The surface covered by this binder was a shallow patch built from three parts of the target: the exposed face of a helix carrying charged and polar side chains, neighbouring strands with small and greasy residues, and a glycine-rich loop near the C-terminal end. The target was a diguanylate cyclase from Rhodospirillales, possibly one domain of the full protein. The binder was a nanobody, a single antibody domain that contacts its target mainly through three loops, CDR1, CDR2 and CDR3. Both chains are numbered sequentially from the first residue shown.

Target sequence: MANQFRSEPVYNIGHVNEYALDRDSHPSGHHPHSPYPQNEPPHVPHSVADVASILGLPDAAITPAVLKAVTGLLSEADRLRWMESQNRRRQAYLEGLAERDPVVPALNRRGFIRELEALLSTGHGSGTLVLLHVAGIEHLRQIQGLAAGDGALRHVTAHLVGSLRTSDPVGLMGGSDFALLLSGTELTDARDKVRDVMERINQQPFYWQGDVHSFALFSGYHVLQPGENAESAIAAADRARRGLPG

Starting nanobody sequence: QVQLQESGGGLVQAGGSLRLSCTTSGLTSSIKLLSWFRQAPGEEREFVGAIMLADGSTDYADSVKGRFTISRDNAKNTFYLQMNSLKTEDTAVYYCAAAKRNYIGSLEDVDYWGQGTQVTVSS

A model of the two together, with the target as the first chain:
Amino acid sequence: MANQFRSEPVYNIGHVNEYALDRDSHPSGHHPHSPYPQNEPPHVPHSVADVASILGLPDAAITPAVLKAVTGLLSEADRLRWMESQNRRRQAYLEGLAERDPVVPALNRRGFIRELEALLSTGHGSGTLVLLHVAGIEHLRQIQGLAAGDGALRHVTAHLVGSLRTSDPVGLMGGSDFALLLSGTELTDARDKVRDVMERINQQPFYWQGDVHSFALFSGYHVLQPGENAESAIAAADRARRGLPG
Amino acid sequence: QVQLQESGGGLVQAGGSLRLSCTTSGLTSSIKLLSWFRQAPGEEREFVGAIMLADGSTDYADSVKGRFTISRDNAKNTFYLQMNSLKTEDTAVYYCAAAKRNYIGSLEDVDYWGQGTQVTVSS
Repeated sequence: MANQFRSEPVYNIGHVNEYALDRDSHPSGHHPHSPYPQNEPPHVPHSVADVASILGLPDAAITPAVLKAVTGLLSEADRLRWMESQNRRRQAYLEGLAERDPVVPALNRRGFIRELEALLSTGHGSGTLVLLHVAGIEHLRQIQGLAAGDGALRHVTAHLVGSLRTSDPVGLMGGSDFALLLSGTELTDARDKVRDVMERINQQPFYWQGDVHSFALFSGYHVLQPGENAESAIAAADRARRGLPG
Repeated sequence: QVQLQESGGGLVQAGGSLRLSCTTSGLTSSIKLLSWFRQAPGEEREFVGAIMLADGSTDYADSVKGRFTISRDNAKNTFYLQMNSLKTEDTAVYYCAAAKRNYIGSLEDVDYWGQGTQVTVSS
């Protein structure tokens, strides 16, 4: 069994390298934000040979004035590249915060749709989209409050994340509905894998304040089709979950 | 041998109410879910609602939530679907179903089906 609580700061999603459960306490020191903030870019000196090569001139033709002028431009280019790199890292960090669910260690609806769109846009993307409805959580919220419902969602999420590959995005789409993207996985294998997870959840009841709770699970499957968009794929999986082909 | 038989279907005006019954026989302790499905002409079979036998909790499809209620009478080996505020789009054949697991992800996860009862809602 993988060390999902201690070794991985990454959610079980294919394109975002983040497990959330033990991020603040894990001993590896891996951080979700920039590992080394700096006020200024690293300085890289430029030699006469570098300047001569850029200009297509012999080393001897590089006067002190030319060296100073070109070195200044190269330093400014280095600064701009560094700033762009830092801005991209900051943007990715902020997007990560916007795309994760605030309660469970999974993507929110926006983040899941982005992962699905990314797979569909590659032209090589294949796999099975799964929608999973967890019945009984709303009833639990009504009788024992929001914290109980949140705990139940975390319980289900832990089993989903722990049972799937790190590359398989898991999202909470709202309420008690989860989405799974099983990339490169055919229908039969996806059904078998999800059935195993559902059975595990069924065998592991949720305990809350002296009471034991079990939940009913309803899954639907959609094999990704060439050229479809994320909205149509989600709709197809949702119809399959609701209708259960007969 | 588990057997399920639906009854109580019929013709009803929009806004009306109807109560469906599912009489069970041979129901073993291995059954975990009892549920209702429906199928309108030309459409796929659709989940309506379920009752978990362990604690009696229920869940419903969004299209029927607040209008339909599932209940159970263990003494009569019967469970019910009370349908209120009926709409023409509720017209369908209604099936009761039983499953040995607390999950349904494909047809094979339903272990037993009833024969169905027709509900027709006229405008």

No structure or effect described here was measured: a structure prediction model built each complex, and its scoring of the interface decided whether a mutation was called helpful or harmful. Each variant was compared with the parent, meaning the best design so far, and replaced it only if predicted to be better.

In the starting model, CDR3 did much of the work. Binder R101 and D109 formed salt bridges with target E199 and R195 on the helix, Y103 lay over R195, M198, E199 and L217, and the backbones of N102 and I104 paired with the strand at L217 and S219. CDR2 reached the other side of the patch, where M52 met F215 and A216, S57 met H139, and D59 hydrogen-bonded to H133. L33 of CDR1 and the framework residues F37 and F47 added greasy contacts with A216, L244 and F218.

The first variant carried M52->I in CDR2. In the parent, M52 packed against target F215 and A216, where a loop runs into a strand. The mutation was predicted to improve binding, and I52 became part of the parent. The isoleucine kept both contacts and added one with A135 on the adjacent strand. A likely reason is that a compact, branched hydrophobic side chain suited this greasy spot better than the longer, more flexible methionine.

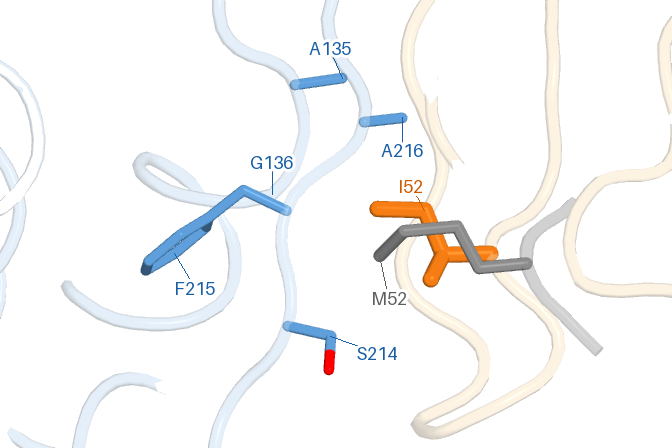
M52->I in CDR2, with the old side chain in gray, the new one in orange and target residues A135, G136, S214, F215 and A216 in blue. These views use one predicted model apiece and draw its polar contacts as dashes; the description keeps to bonds found in a majority of the models.

The next mutation was S57->Q, also in CDR2. The parent's S57 is a small polar residue that rested against target H139 on a helix. Binding was predicted to be impaired, so serine stayed. Q57 still touched H139, but two CDR3 contacts disappeared from the model, Y103 with N202 and L107 with G246. The longer side chain may have been too large for the space beside H139, at some cost to the fit elsewhere.

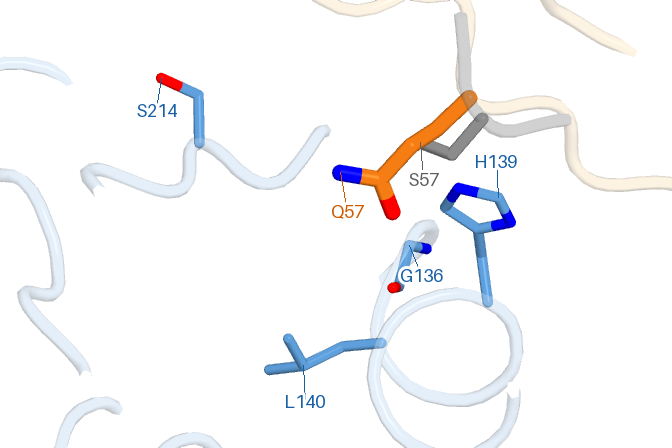
S57->Q in CDR2, beside target residues G136, H139, L140 and S214.

L107->S followed, in CDR3. The leucine lay across the target's C-terminal loop, touching L244, P245 and G246. With serine there, binding was predicted to improve, and S107 was carried forward alongside I52. The new side chain kept only the contact with L244, so its own contacts do not explain the gain. Nearby, however, binder E108 now formed a salt bridge with R195, and W113 of the framework packed on L244. These may have compensated for the lost leucine contacts, although the model cannot show that they caused the improvement.

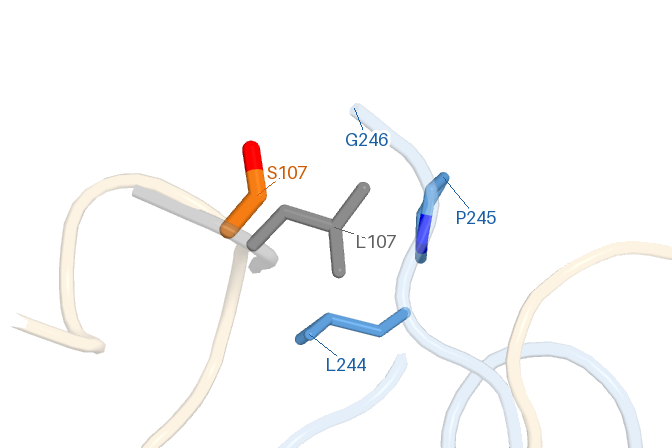
L107->S in CDR3, facing target residues L244, P245 and G246.

Position 57 changed again in the next variant, this time S57->E. In the parent, S57 still packed on H139. The glutamate, too, was predicted to impair binding, and the parent was unchanged. E57 kept the packing and even gained a hydrogen bond to H139, so the loss did not come from missing contacts at this residue. Like glutamine, glutamate is much bigger than serine, and size is the simplest explanation that covers both.

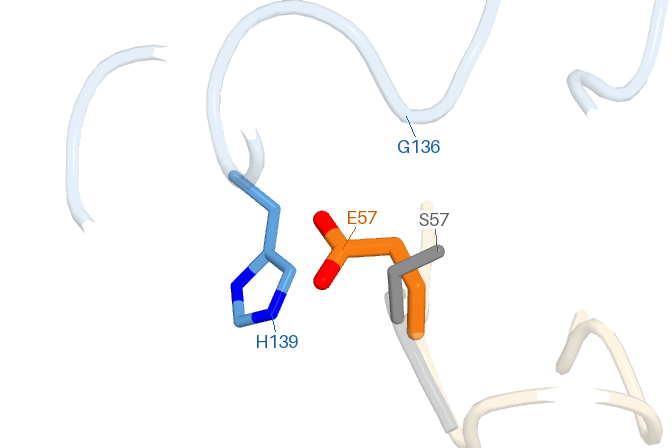
S57->E in CDR2, beside target residues G136 and H139.

R101->K exchanged one positively charged CDR3 residue for another. R101 formed a salt bridge with target E199 on the helix. The variant was predicted to bind about as well as the parent, which kept its arginine. K101 held the same salt bridge and also packed against E199. The most natural reading is that this position needs a positive charge opposite E199 and that either residue can supply it.

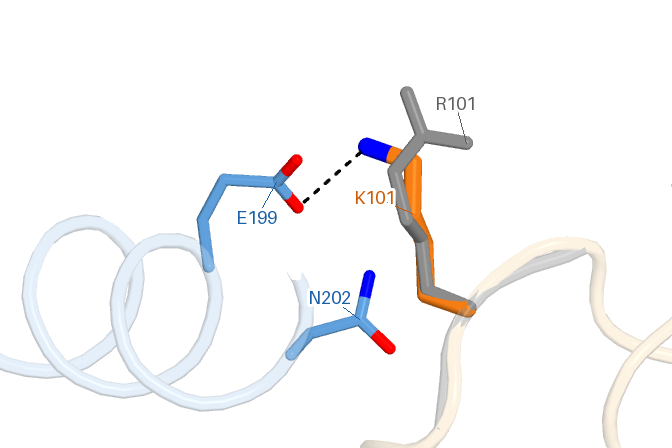
R101->K in CDR3, with target residues E199 and N202.

In the next variant, the isoleucine now at position 52 was shortened by one carbon: I52->V. The parent's I52 packed on F215 and A216. This small change was predicted to impair binding severely, and I52 remained. V52 lost its contact with F215 and kept only a marginal one with A216. Valine is just as hydrophobic in character but shorter, so it probably failed to fill the space that isoleucine occupied. The size of the predicted drop is still surprising for so small a change.

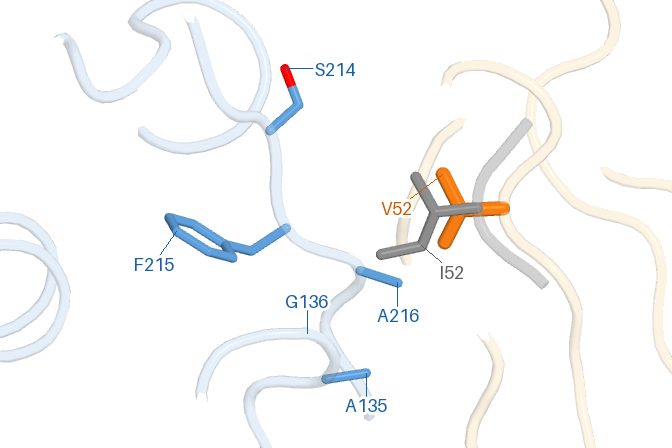
I52->V in CDR2, with target residues A135, G136, S214, F215 and A216.

D59->T came next, at the end of CDR2. D59 hydrogen-bonded to target H133 and packed on H133 and A135, both on a strand. The variant was predicted to impair binding, and aspartate was retained. T59 still hydrogen-bonded to H133 and touched A135, and it picked up a contact with F218, while I52 also reached A135. With so much contact preserved, the clearest difference is the lost negative charge, which may have suited the histidine.

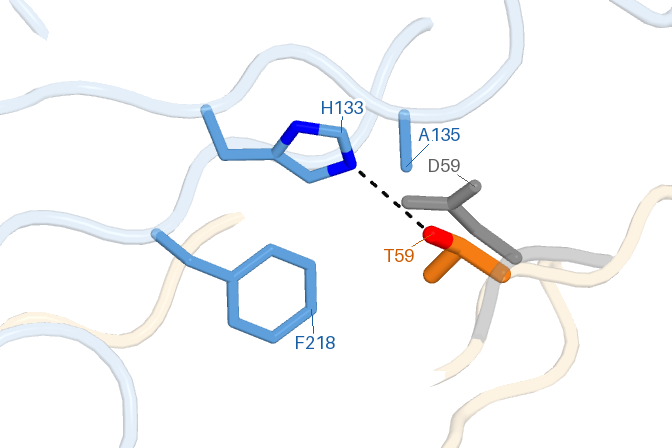
D59->T in CDR2, with target residues H133, A135 and F218.

The same aspartate was then replaced by an aromatic residue, D59->H. The parent contacts were as before: a hydrogen bond to H133 and packing on H133 and A135. Here binding was predicted to be much worse, and the parent stood. H59 touched only F218, and the whole nanobody settled differently on the target. D62 gained a salt bridge with R242 and F47 reached G243, but L33 lost F218, F37 lost L244, and the backbone pairing of R45 with L244 was gone. A larger ring without aspartate's negative charge probably could not take its place beside H133.

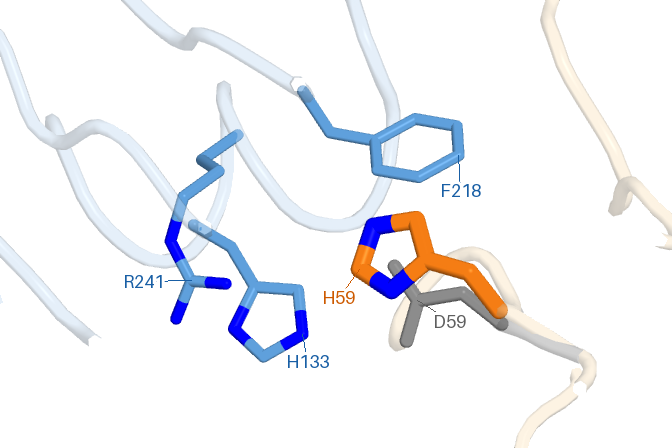
D59->H in CDR2, with the old binder laid onto the new pose and target residues H133, F218 and R241 drawn.

Y103->N altered the most heavily engaged side chain in CDR3. In the parent, Y103 packed on R195, M198, E199, N202 and L217 and hydrogen-bonded to E199, bridging the helix and the strand. The variant was predicted to impair binding strongly, and tyrosine stayed. The model no longer placed the nanobody with any certainty, so there are no new contacts to interpret. Asparagine is polar but much smaller and not aromatic, and it probably could not cover the same area.

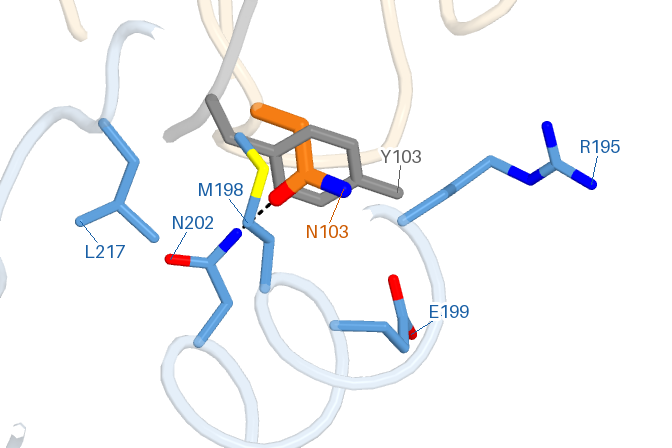
Y103->N in CDR3, with target residues R195, M198, E199, N202 and L217.

L33->Q changed a buried-looking contact in CDR1. L33 packed on A216 and F218, two hydrophobic residues of the target strand. Glutamine was predicted to be far worse for binding, and L33 was kept. Again the model gave no dependable placement of the binder. A polar side chain facing a greasy surface is a plausible cause, since glutamine is similar in size to leucine but much less hydrophobic.

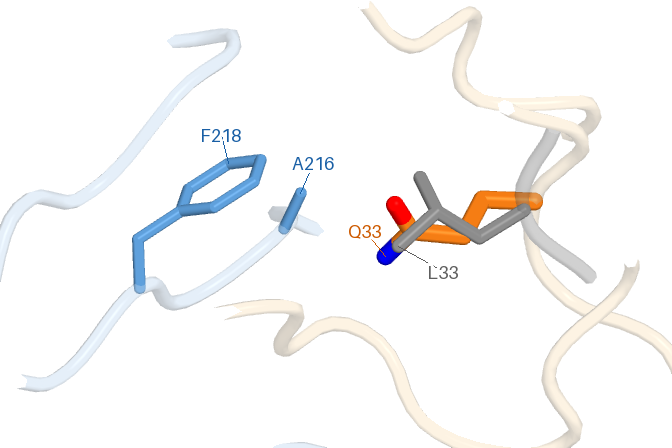
L33->Q in CDR1, with target residues A216 and F218.

The following mutation, G105->V, added a side chain where CDR3 had none. G105 made only marginal contact with M198, S219 and Y221. Despite that modest role, the variant was predicted to impair binding severely, and glycine remained. V105 actually touched more of the target, packing on R191, R195, M198 and Y221, and other new contacts appeared around E46, N102 and S106. What disappeared was the backbone hydrogen bond between I104 and S219. The added bulk may have pushed the loop away from the strand, in which case extra side-chain contact was poor compensation.

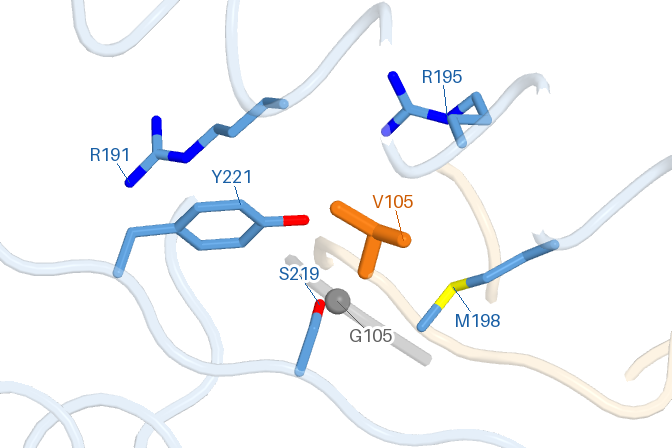
G105->V in CDR3, with target residues R191, R195, M198, S219 and Y221.

E108->D kept the negative charge but shortened the side chain. E108 formed a salt bridge with target R195. The variant was predicted to bind about equally well, and the parent was left as it was. D108 made no lasting contact with the target, probably because it was too short to reach R195. The lack of any predicted penalty suggests that the salt bridge from position 108 was not essential in this setting, where D109 also faced R195.

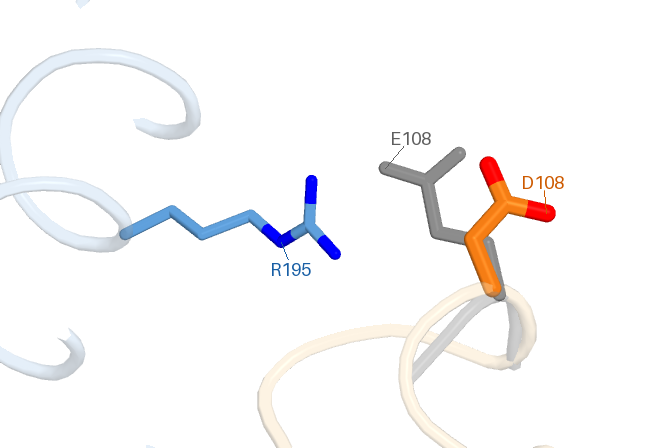
E108->D in CDR3, with target residue R195.

Two CDR3 mutations came together in the next variant, N102->P and S107->V. N102 packed on A216, and its backbone hydrogen-bonded to N202 and paired with L217; S107 touched L244. The pair was predicted to impair binding greatly, and neither was kept. The model lost confidence in where the binder sat. Proline is rigid and limits backbone hydrogen bonding, which could have disturbed the pairing at position 102, but the two mutations were never separated, so the damage cannot be assigned to either.

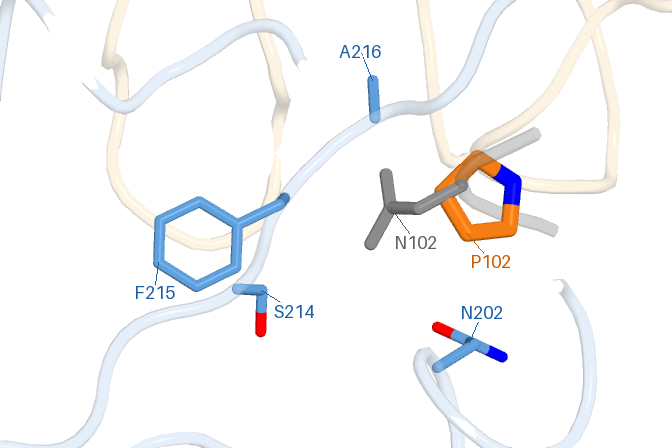
N102->P, from the variant that also carried S107->V, with target residues N202, S214, F215 and A216.

D109->S removed a charge near the end of CDR3. D109 formed a salt bridge with R195. Its replacement was predicted to weaken binding drastically, so the aspartate was retained. No trustworthy arrangement of the complex emerged. Serine is polar but uncharged and cannot form a salt bridge with arginine, which is a reasonable explanation for the predicted loss.

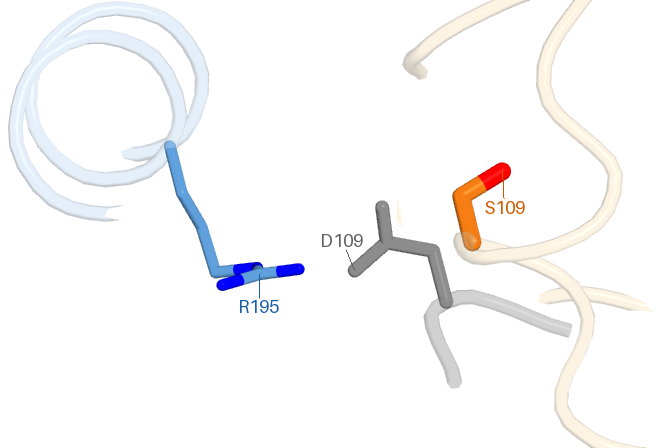
D109->S in CDR3, with the variant laid onto the earlier design's pose and target residue R195 drawn.

Another double variant combined K32->Q in CDR1 with D55->G in CDR2. Neither parent residue did much at the interface: K32 had no lasting target contact, and D55 only grazed H139 and S214. Together the mutations were predicted to improve binding, and both entered the parent. Q32 came just within reach of N202, while G55 made no lasting contact. These slight changes do not explain the gain, and the model does not show which mutation mattered, or whether both did.

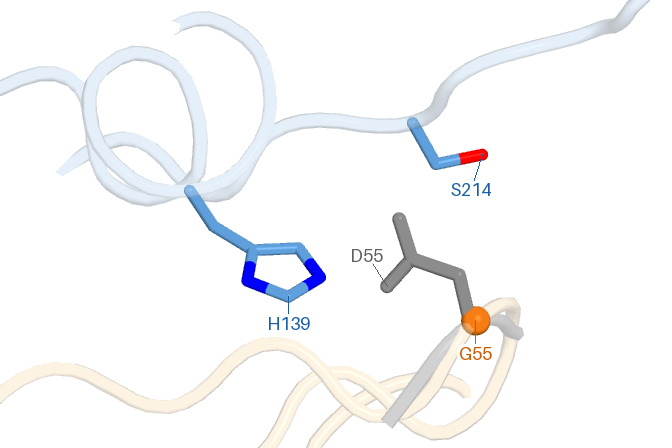
D55->G, from the variant that also carried K32->Q, with target residues H139 and S214.

L33->I and Y103->T were then made together. L33 packed on A216 and F218; Y103 covered R195, M198, E199, N202 and L217 and hydrogen-bonded to E199. The combination was predicted to be far worse for binding, and the parent kept both original residues. No confident placement was available to interpret. Threonine lacks tyrosine's broad aromatic ring, so its loss may have contributed, but the share due to isoleucine at position 33 remains unknown.

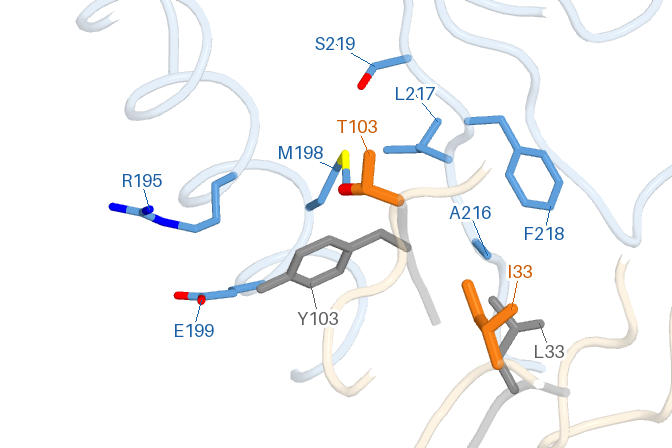
L33->I and Y103->T, with target residues R195, M198, E199, A216, L217, F218 and S219.

S57->T was the last variant. S57 packed on H139, as it had throughout. Binding was predicted to be essentially unchanged, so serine stayed. T57 preserved that contact, and I52 additionally touched S214. Threonine is only slightly larger than serine, which fits the idea that this spot accepts small side chains.

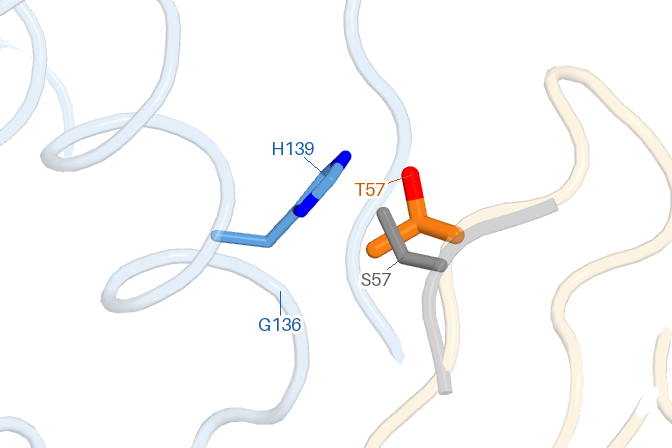
S57->T in CDR2, with target residues G136 and H139.

The overall best design was therefore the parent that carried M52->I, L107->S, K32->Q and D55->G. It was predicted to bind far better than the starting nanobody, and its modelled interface was confident.

Final nanobody sequence: QVQLQESGGGLVQAGGSLRLSCTTSGLTSSIQLLSWFRQAPGEEREFVGAIILAGGSTDYADSVKGRFTISRDNAKNTFYLQMNSLKTEDTAVYYCAAAKRNYIGSSEDVDYWGQGTQVTVSS

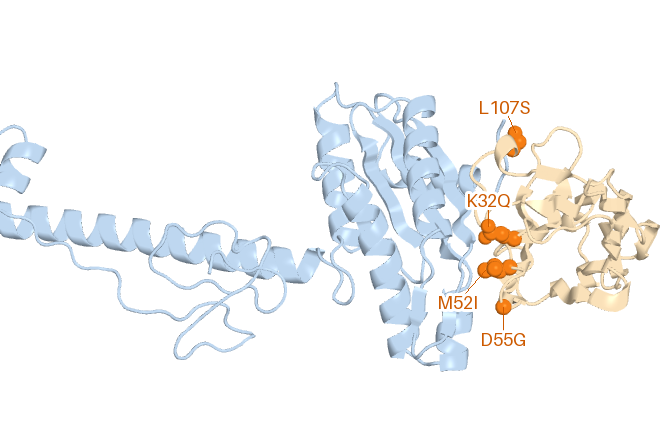
The whole final complex, with the target in pale blue, the binder in pale orange and the side chains that differ from the start shown as orange spheres.

Taken together, the predictions favor a binder that meets each part of this patch with matching chemistry. Against the helix, they favor a broad aromatic residue at 103, a positive charge at 101 opposite E199, and a negative charge at 109 opposite R195. Arginine and lysine were interchangeable at 101, and the acidic residue at 108 could be shortened without a predicted cost. Beside the strand, position 33 favors a hydrophobic residue, with leucine the safe choice because isoleucine was never judged alone. Position 52 favors isoleucine over both methionine and the shorter valine.

Near the histidines, the predictions favor aspartate at 59, facing H133, and a small serine or threonine at 57, facing H139; longer polar residues at 57 are best avoided even when they add a hydrogen bond. Glycine at 105 is worth keeping, since a side chain there came with a lost backbone contact and a much worse prediction. Serine was favored over leucine at 107 beside the C-terminal loop. Proline at 102 and valine at 107 remain doubtful, having failed only as a pair, and the benefit of glutamine at 32 and glycine at 55 is likewise known only for the two together. The broader lesson is that more contacts did not reliably mean a better prediction: side-chain size, matching charge and an undisturbed CDR3 backbone appeared to matter more.